# A nanobody against a Kordiimonadales UrcA family protein

The nanobody covered a helical surface on its target, a UrcA family protein from Kordiimonadales. This surface combined numerous arginines with polar residues and a few hydrophobic side chains.

Target sequence: MKRSTFAFALLAVSLGAVPAAAENCGEPPLTVPSIPGDGGALTTDELRDARDTVIAYSNSVDAYLACMDERMVKLSPYMTKDQYARWTEDSNALHDGRRDLQIKLNEAIRAYRRAQG

Starting nanobody: EVQLLESGGGLVQPGGSLRLSCAASGRDLFIDLMGWFRQAPGKGREFVATIRRSDGSTYYGDSVKGRFTISRDNSKNTAYLQMNSLRAEDTAVYYCAAFPWVDGSIDPLKEVDYWGQGTQVTVSS

Predicted starting complex, target first:
């Protein structure tokens, strides 16, 4: 009696439809820029350039982390444990890298200040 | 070098308001942030609020968000802390602070380069 040959197109709505926008955060800015280590030997212009470098890097980290925080809300139901661990590792590395860079800059500023008088 | 002078402290009732001022004198080309910390009796200094000269960005401690507002008048080199809905827990000495650029990844207390002498705020009990 079941002689009806219906070809149903199955909608594969599952994991293969991960939105492209959730992957649009670009590459994590894991390469921390260099700044001079001896602030007492710097000119005012060189120290300004170092500060601008640090600010630009920190802004790139903020932009990446804000994008990824939004992505994680959308993707977390679909992520493996390994993918989640990778995100955590990258996030921690970005936070640590920019913190260390800011500390370096501020130490250079203090050394510059001491050399001025 | 920068010198910081706070004013505007005093005695106020719970639910009341105060406005603190911090006038900066002198110059330091690498100071970008001005703000407040507070120290209650028997406690360490707690971050309250800061404002960045370069872009006007503001940052607040969790205990004061929504009640306190920091602002700056760059022509007067002065920062203001508007404190609303004051509570007994806000009783402290409030210190103006100035420091180089930081973001939220750093404990700002360790980066302060200049401190004011403090102004007492007392919320009556």
């Amino acid at each position: 009696m079941k002689r009806s040959t219906f070809a149903f197109a199955l909608l594969a709505v599952s994991l293969g439809a991960v939105p492209a926008a959730a992957e649009n955060c670009g590459e994590p800015p894991l390469t921390v820029p260099s700044i001079p280590g001896d602030g007492g030997a710097l000119t005012t212009d060189e120290l300004r350039d170092a500060r601008d470098t640090v600010i630009a890097y920190s802004n790139s980290v903020d932009a990446y982390l804000a994008c990824m925080d939004e992505r994680m809300v959308k993707l977390s139901p679909y992520m493996t444990k390994d993918q989640y661990a990778r995100w955590t590792e990258d996030s921690n590395a970005l936070h640590d890298g920019r913190r260390d860079l800011q500390i370096k800059l501020n130490e250079a500023i203090r050394a510059y200040r001491r050399a001025q008088g | 070098e920068v010198q910081l002078l706070e004013s505007g402290g005093g005695l106020v009732q719970p639910g009341g308001s105060l406005r603190l001022s911090c006038a900066a004198s002198g110059r330091d080309l690498f100071i970008d942030l001005m703000g407040w910390f507070r120290q209650a009796p028997g406690k360490g200094r707690e971050f309250v609020a800061t404002i960045r000269r370069s872009d006007g960005s503001t940052y607040y401690g969790d205990s004061v968000k929504g009640r306190f507002t920091i602002s700056r008048d760059n022509s007067k080199n002065t920062a203001y802390l508007q404190m609303n809905s004051l509570r007994a827990e806000d009783t402290a000495v409030y210190y103006c602070a100035a420091f180089p650029w930081v973001d939220g990844s750093i404990d700002p207390l360790k980066e302060v380069d200049y401190w004011g002498q403090g102004t007492q705020v007392t919320v009556s009990s």

Numbering is sequential along each chain rather than following an antibody scheme. All structures and effects on binding were computed, and none has been tested experimentally.

At the start, binder F30 in CDR1 lay against target L47, R48, I109 and Y112, while W101 in CDR3 covered target V54, I55, S58 and Q102. Binder D28, D103, E111 and D113 formed salt bridges with target arginines. Each candidate was made from the running best, initially this design, and compared with it.

## I31L, S105Y and I106V

With I31L in CDR1 and S105Y and I106V in CDR3, predicted binding was reduced. The tyrosine reached target H95 and hydrogen-bonded to target R98, but the serine's bond to target Q102 disappeared, as did one from binder D103. The other replacements preserved their contacts, so weaker anchoring at Q102 may explain the decline.

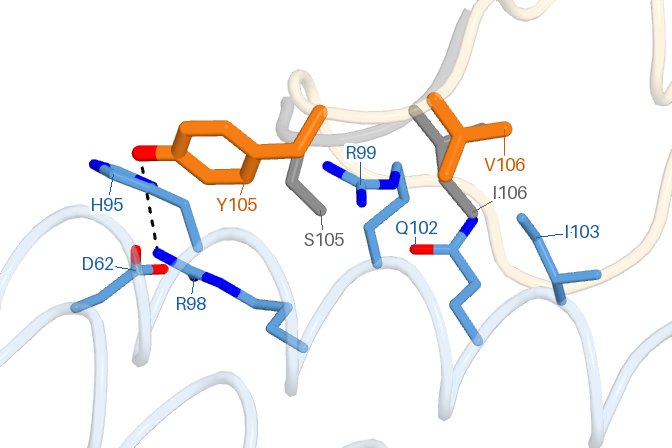
S105Y and I106V near target H95, R98, R99 and Q102, with old side chains gray, new ones orange and target residues blue. In every panel, a dashed line is a polar contact in that particular model; a bond that most other predictions lack is treated as absent in the text.

## D28E and D103E

Combining D28E in CDR1 with D103E in CDR3 sent computed binding sharply down, and the complex could not be modeled reliably. Binder D28 had paired with target R113, and D103 with target R98, besides hydrogen-bonding to S58 and Q102. Glutamate retains the charge but adds a methylene, suggesting that geometry mattered at one or both sites.

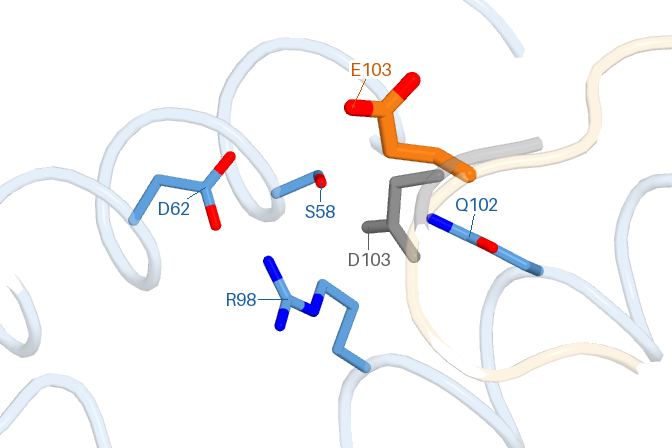
D103E beside target S58, D62, R98 and Q102.

## W101Q, D103L and K110E

The CDR3 replacements W101Q, D103L and K110E underperformed badly in silico, leaving the binder's placement uncertain. Glutamine lacked the tryptophan's broad surface for target V54 and I55, and leucine could not reproduce the aspartate's polar bonds. These seemed likelier causes than the change at binder K110, which had only grazed target R110.

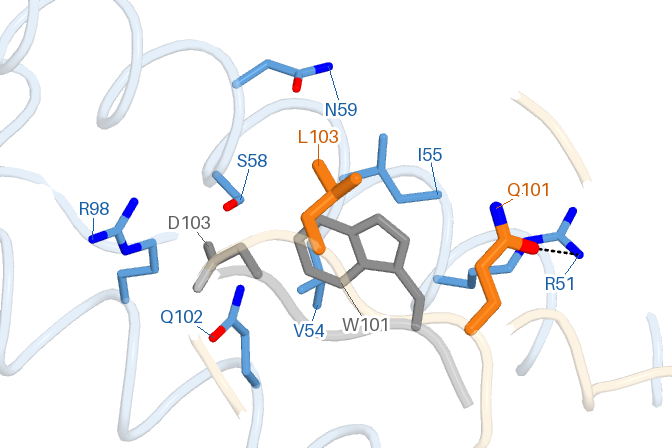
W101Q and D103L near target V54, I55, S58, R98 and Q102.

## P100N, D113S and Y114W

A candidate carrying P100N, D113S and Y114W in CDR3 scored far below the running best and gave no dependable complex. Binder P100 had rested against target N106, while Y114 was peripheral. Losing the proline's rigidity or the aspartate's salt bridges to target R110 and R113 could each have contributed.

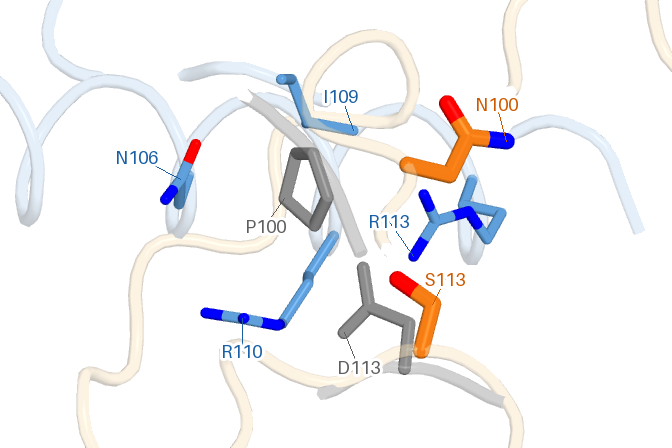
D113S and P100N near target N106, R110 and R113, with the variant laid onto the earlier design's pose.

## W101Y and D103Y

Together, W101Y and D103Y were expected to reduce affinity greatly. No trustworthy binding mode emerged, and the starting design remained the running best. Although aromatic, tyrosine may have covered target V54 and I55 less well than tryptophan, or been too bulky in the aspartate's place beside target R98.

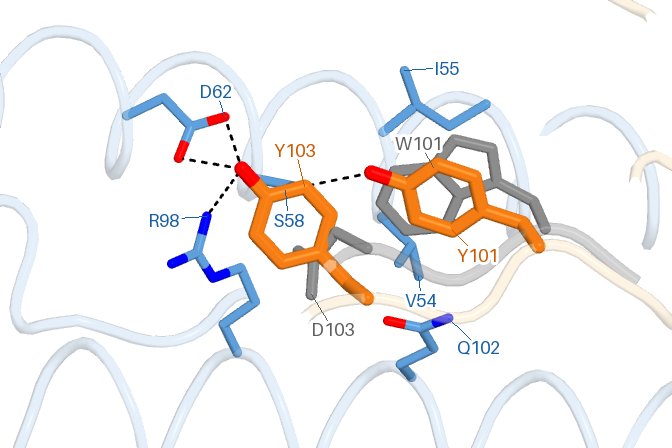
D103Y and W101Y among target V54, I55, S58, D62, R98 and Q102.

## L29E and S105E

With L29E in CDR1 and S105E in CDR3, predicted binding was improved, and both replacements were carried forward. Binder L29 had made only marginal contacts, whereas E29 formed a salt bridge with target R48. Binder E105 exchanged the serine's hydrogen bond to target Q102 for one to H95 and a salt bridge with R98. Matching acids to nearby arginines plausibly supplied the gain, though the individual contributions were unresolved.

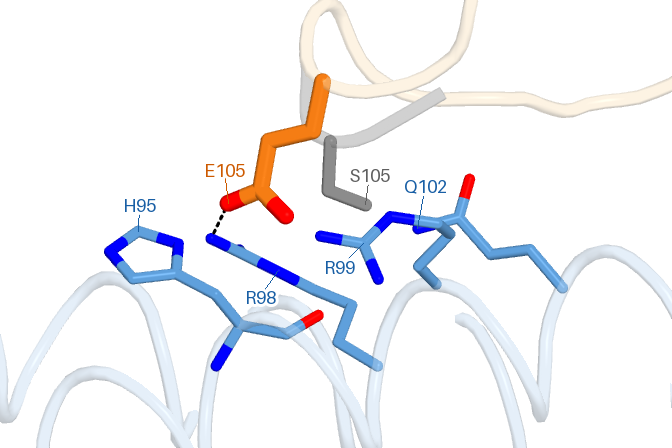
S105E beside target H95, R98, R99 and Q102.

## D28Y and E29D

The CDR1 pair D28Y and E29D scored below the new running best. Tyrosine gave up the salt bridge to target R113, and the shorter acid at binder position 29 left target R48 to pair with R113 instead. CDR1 gained some neighboring contacts, but binder D113 lost its hold on R113. The rearrangement apparently cost more than it recovered.

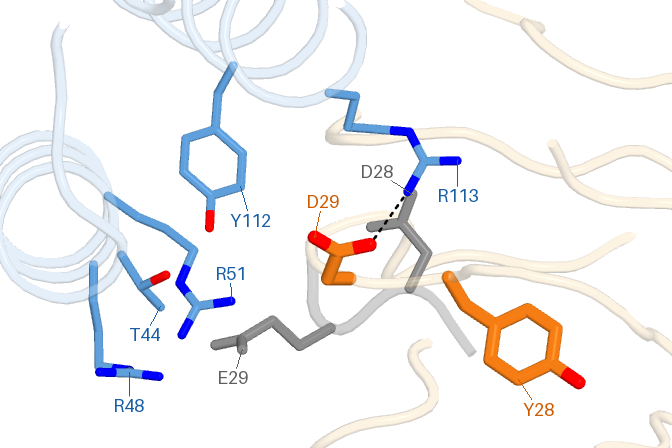
E29D and D28Y near target T44, R48, R51, Y112 and R113.

## D28Y and D103N

Computed binding fell steeply when D28Y was combined with D103N, and the model could not place the binder with confidence. Asparagine resembles aspartate in size but is neutral, so this candidate removed the charges that had paired with target R113 and R98. Either loss might have contributed.

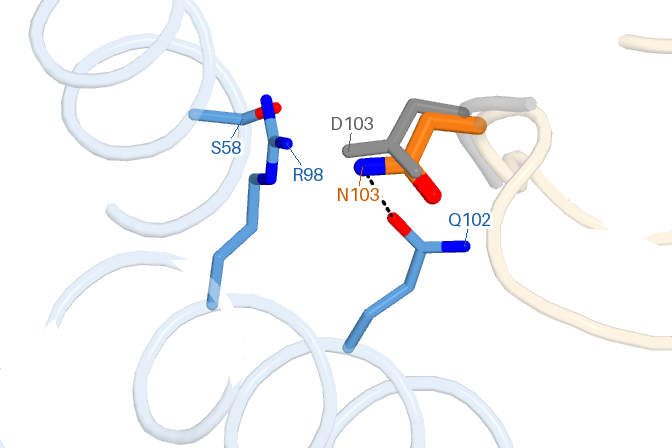
D103N beside target S58, R98 and Q102.

## L33E, V102L and D103H

L33E in CDR1, together with V102L and D103H in CDR3, outperformed the running best in silico, and all were retained. Binder H103 surrendered the salt bridge to target R98 but hydrogen-bonded to both R98 and D62, keeping its backbone bond to Q102. Histidine can donate and accept hydrogen bonds, which suits a site between an acid and a base. It was the likeliest contributor, since binder position 33 made no persistent contact and position 102 still only brushed the target.

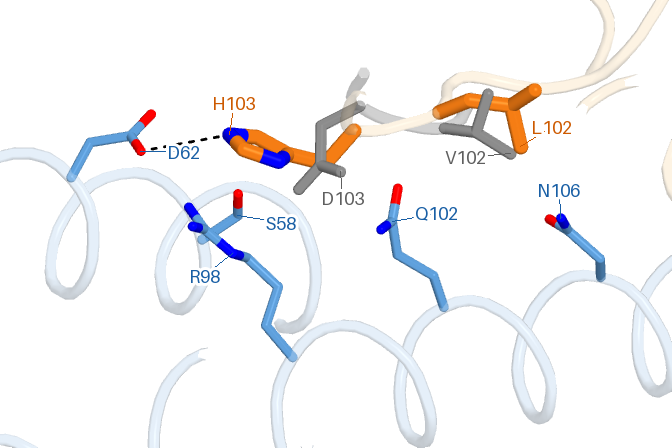
D103H and V102L near target S58, D62, R98, Q102 and N106.

## D28Y and E105Q

Predicted binding was greatly reduced by D28Y with E105Q. Binder Y28 lost touch with target R113, while Q105 kept neither the glutamate's salt bridge to target R98 nor its hydrogen bond to H95. Because glutamine is almost the same shape, charge probably mattered at position 105, although the tyrosine's share of the loss was unknown.

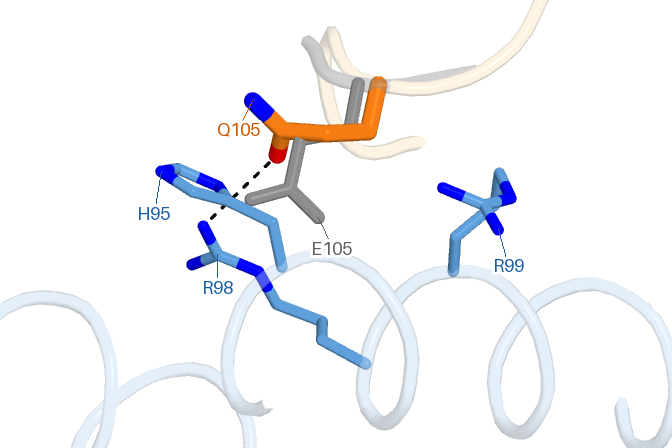
E105Q near target H95, R98 and R99.

## E29L and H103D

E29L and H103D, which restored starting residues, scored far below the running best. Binder L29 kept a backbone hydrogen bond to target R51 but could not pair with R48. Binder D103 regained its salt bridge to target R98 and its bond to S58, yet lost the links to D62 and Q102. This supported the value of E29, H103 or both.

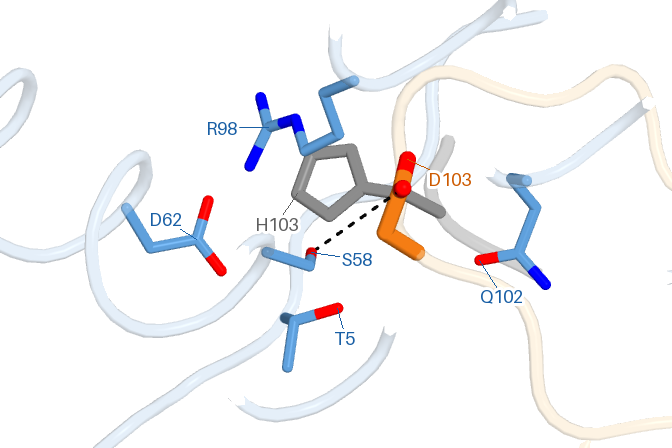
H103D among target S58, D62, R98 and Q102.

## I106N, D113A and Y114R

The CDR3 combination I106N, D113A and Y114R was expected to reduce affinity severely, and its modeled complex was unreliable. Asparagine replaced the hydrophobic side chain lying against target R99 and Q102. The other replacements removed an acid and added a base near target R113, probably making that region electrostatically unfavorable.

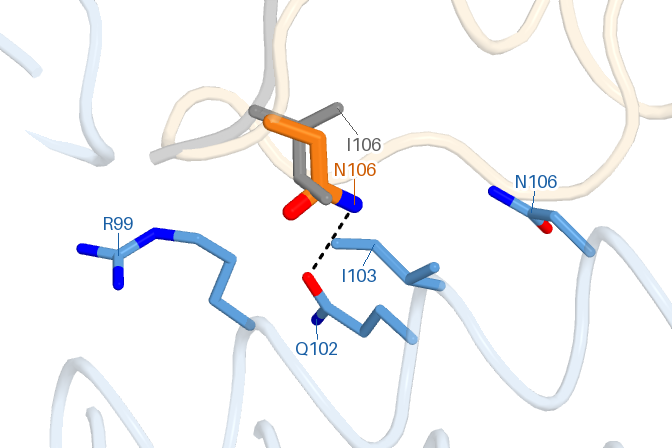
I106N near target R99, Q102, I103 and N106.

## D55G and P108R

Computed binding went up with D55G in CDR2 and P108R in CDR3, making this candidate the running best. Neither position contacted the target consistently, before or after. Binder Y114 gained a hydrogen bond to target R113, while binder P100, E105 and E111 each lost some contact. An effect on loop conformation was possible, but the contacts did not explain the improvement.

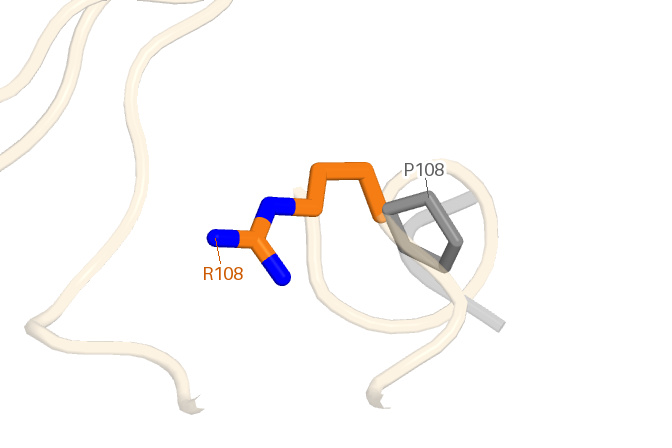
P108R, with no target residue close enough to be drawn.

## K110T and D113R

In silico, the CDR3 pair K110T and D113R underperformed by a wide margin. Binder position 110 remained peripheral, but the charge reversal at position 113 abolished the salt bridges to target R110 and R113. Binder H103 also lost its packing against target D62. Placing an arginine against other arginines was the most plausible cause.

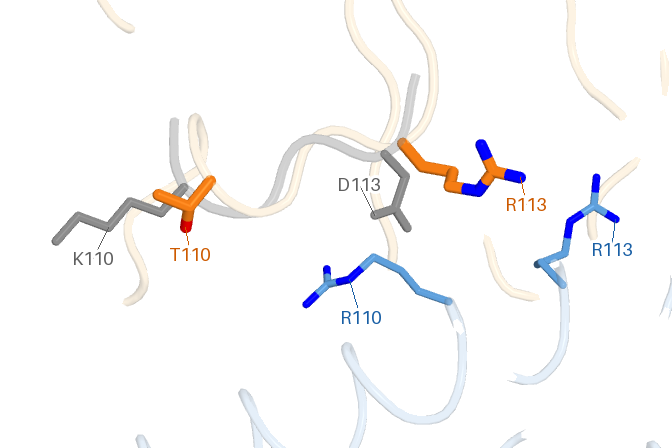
D113R and K110T beside target R110 and R113.

## F30V and D113G

F30V in CDR1 with D113G in CDR3 greatly reduced predicted binding and yielded no credible binding mode. The phenylalanine had spanned target T44, L47, R48, R51, I109 and Y112, a pocket that valine was probably too small to fill. Glycine simultaneously removed the acid facing target R110 and R113, so the effects could not be separated.

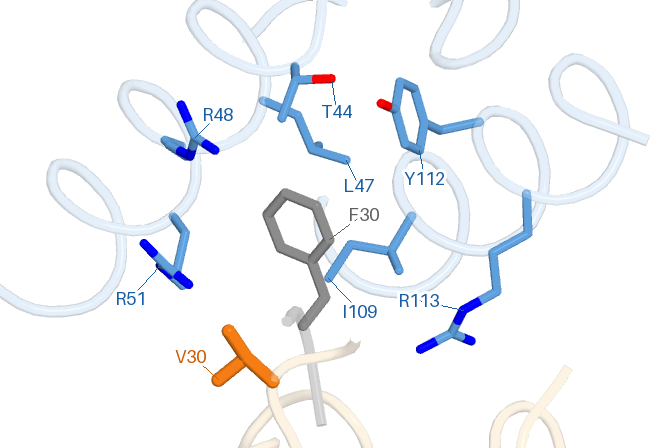
F30V near target L47, R48, I109 and Y112, with the variant laid onto the earlier design's pose.

## The resulting design

The best design overall carried L29E, L33E, D55G, V102L, D103H, S105E and P108R. It scored far above the starting nanobody, and its interface was modeled with confidence.

Final sequence: EVQLLESGGGLVQPGGSLRLSCAASGRDEFIDEMGWFRQAPGKGREFVATIRRSGGSTYYGDSVKGRFTISRDNSKNTAYLQMNSLRAEDTAVYYCAAFPWLHGEIDRLKEVDYWGQGTQVTVSS

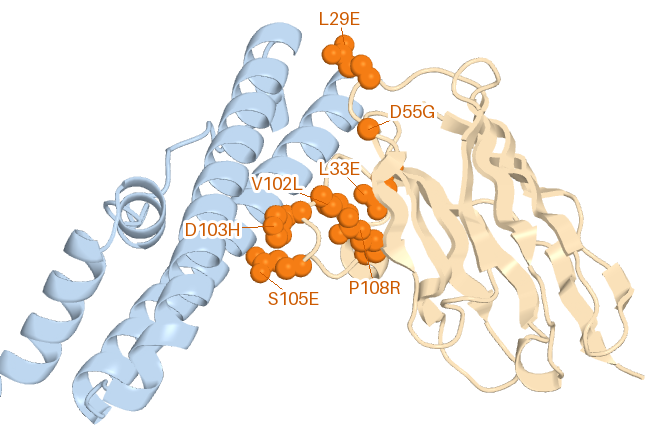
The whole final complex, with the target pale blue, the binder pale orange and side chains that differ from the start as orange spheres.

## What this target wants from a binder

The predictions favored acids facing the target's arginines: binder D28 against R113, E29 against R48, E105 against R98, E111 against R110, and D113 against R110 and R113. Between target D62 and R98, they favored a histidine at binder position 103, able to hydrogen-bond to both.

Hydrophobic contacts complemented this network. Binder F30 supplied a large ring for the pocket around target L47, I109 and Y112, W101 covered target I55 and S58, and I106 lay against target R99 and Q102.

The computed results argued against shrinking those aromatic residues, neutralizing or reversing the acids, or assuming that aspartate and glutamate are interchangeable. Because replacements always came in groups, and E111 was never varied, these preferences are better supported as a pattern than at any single position.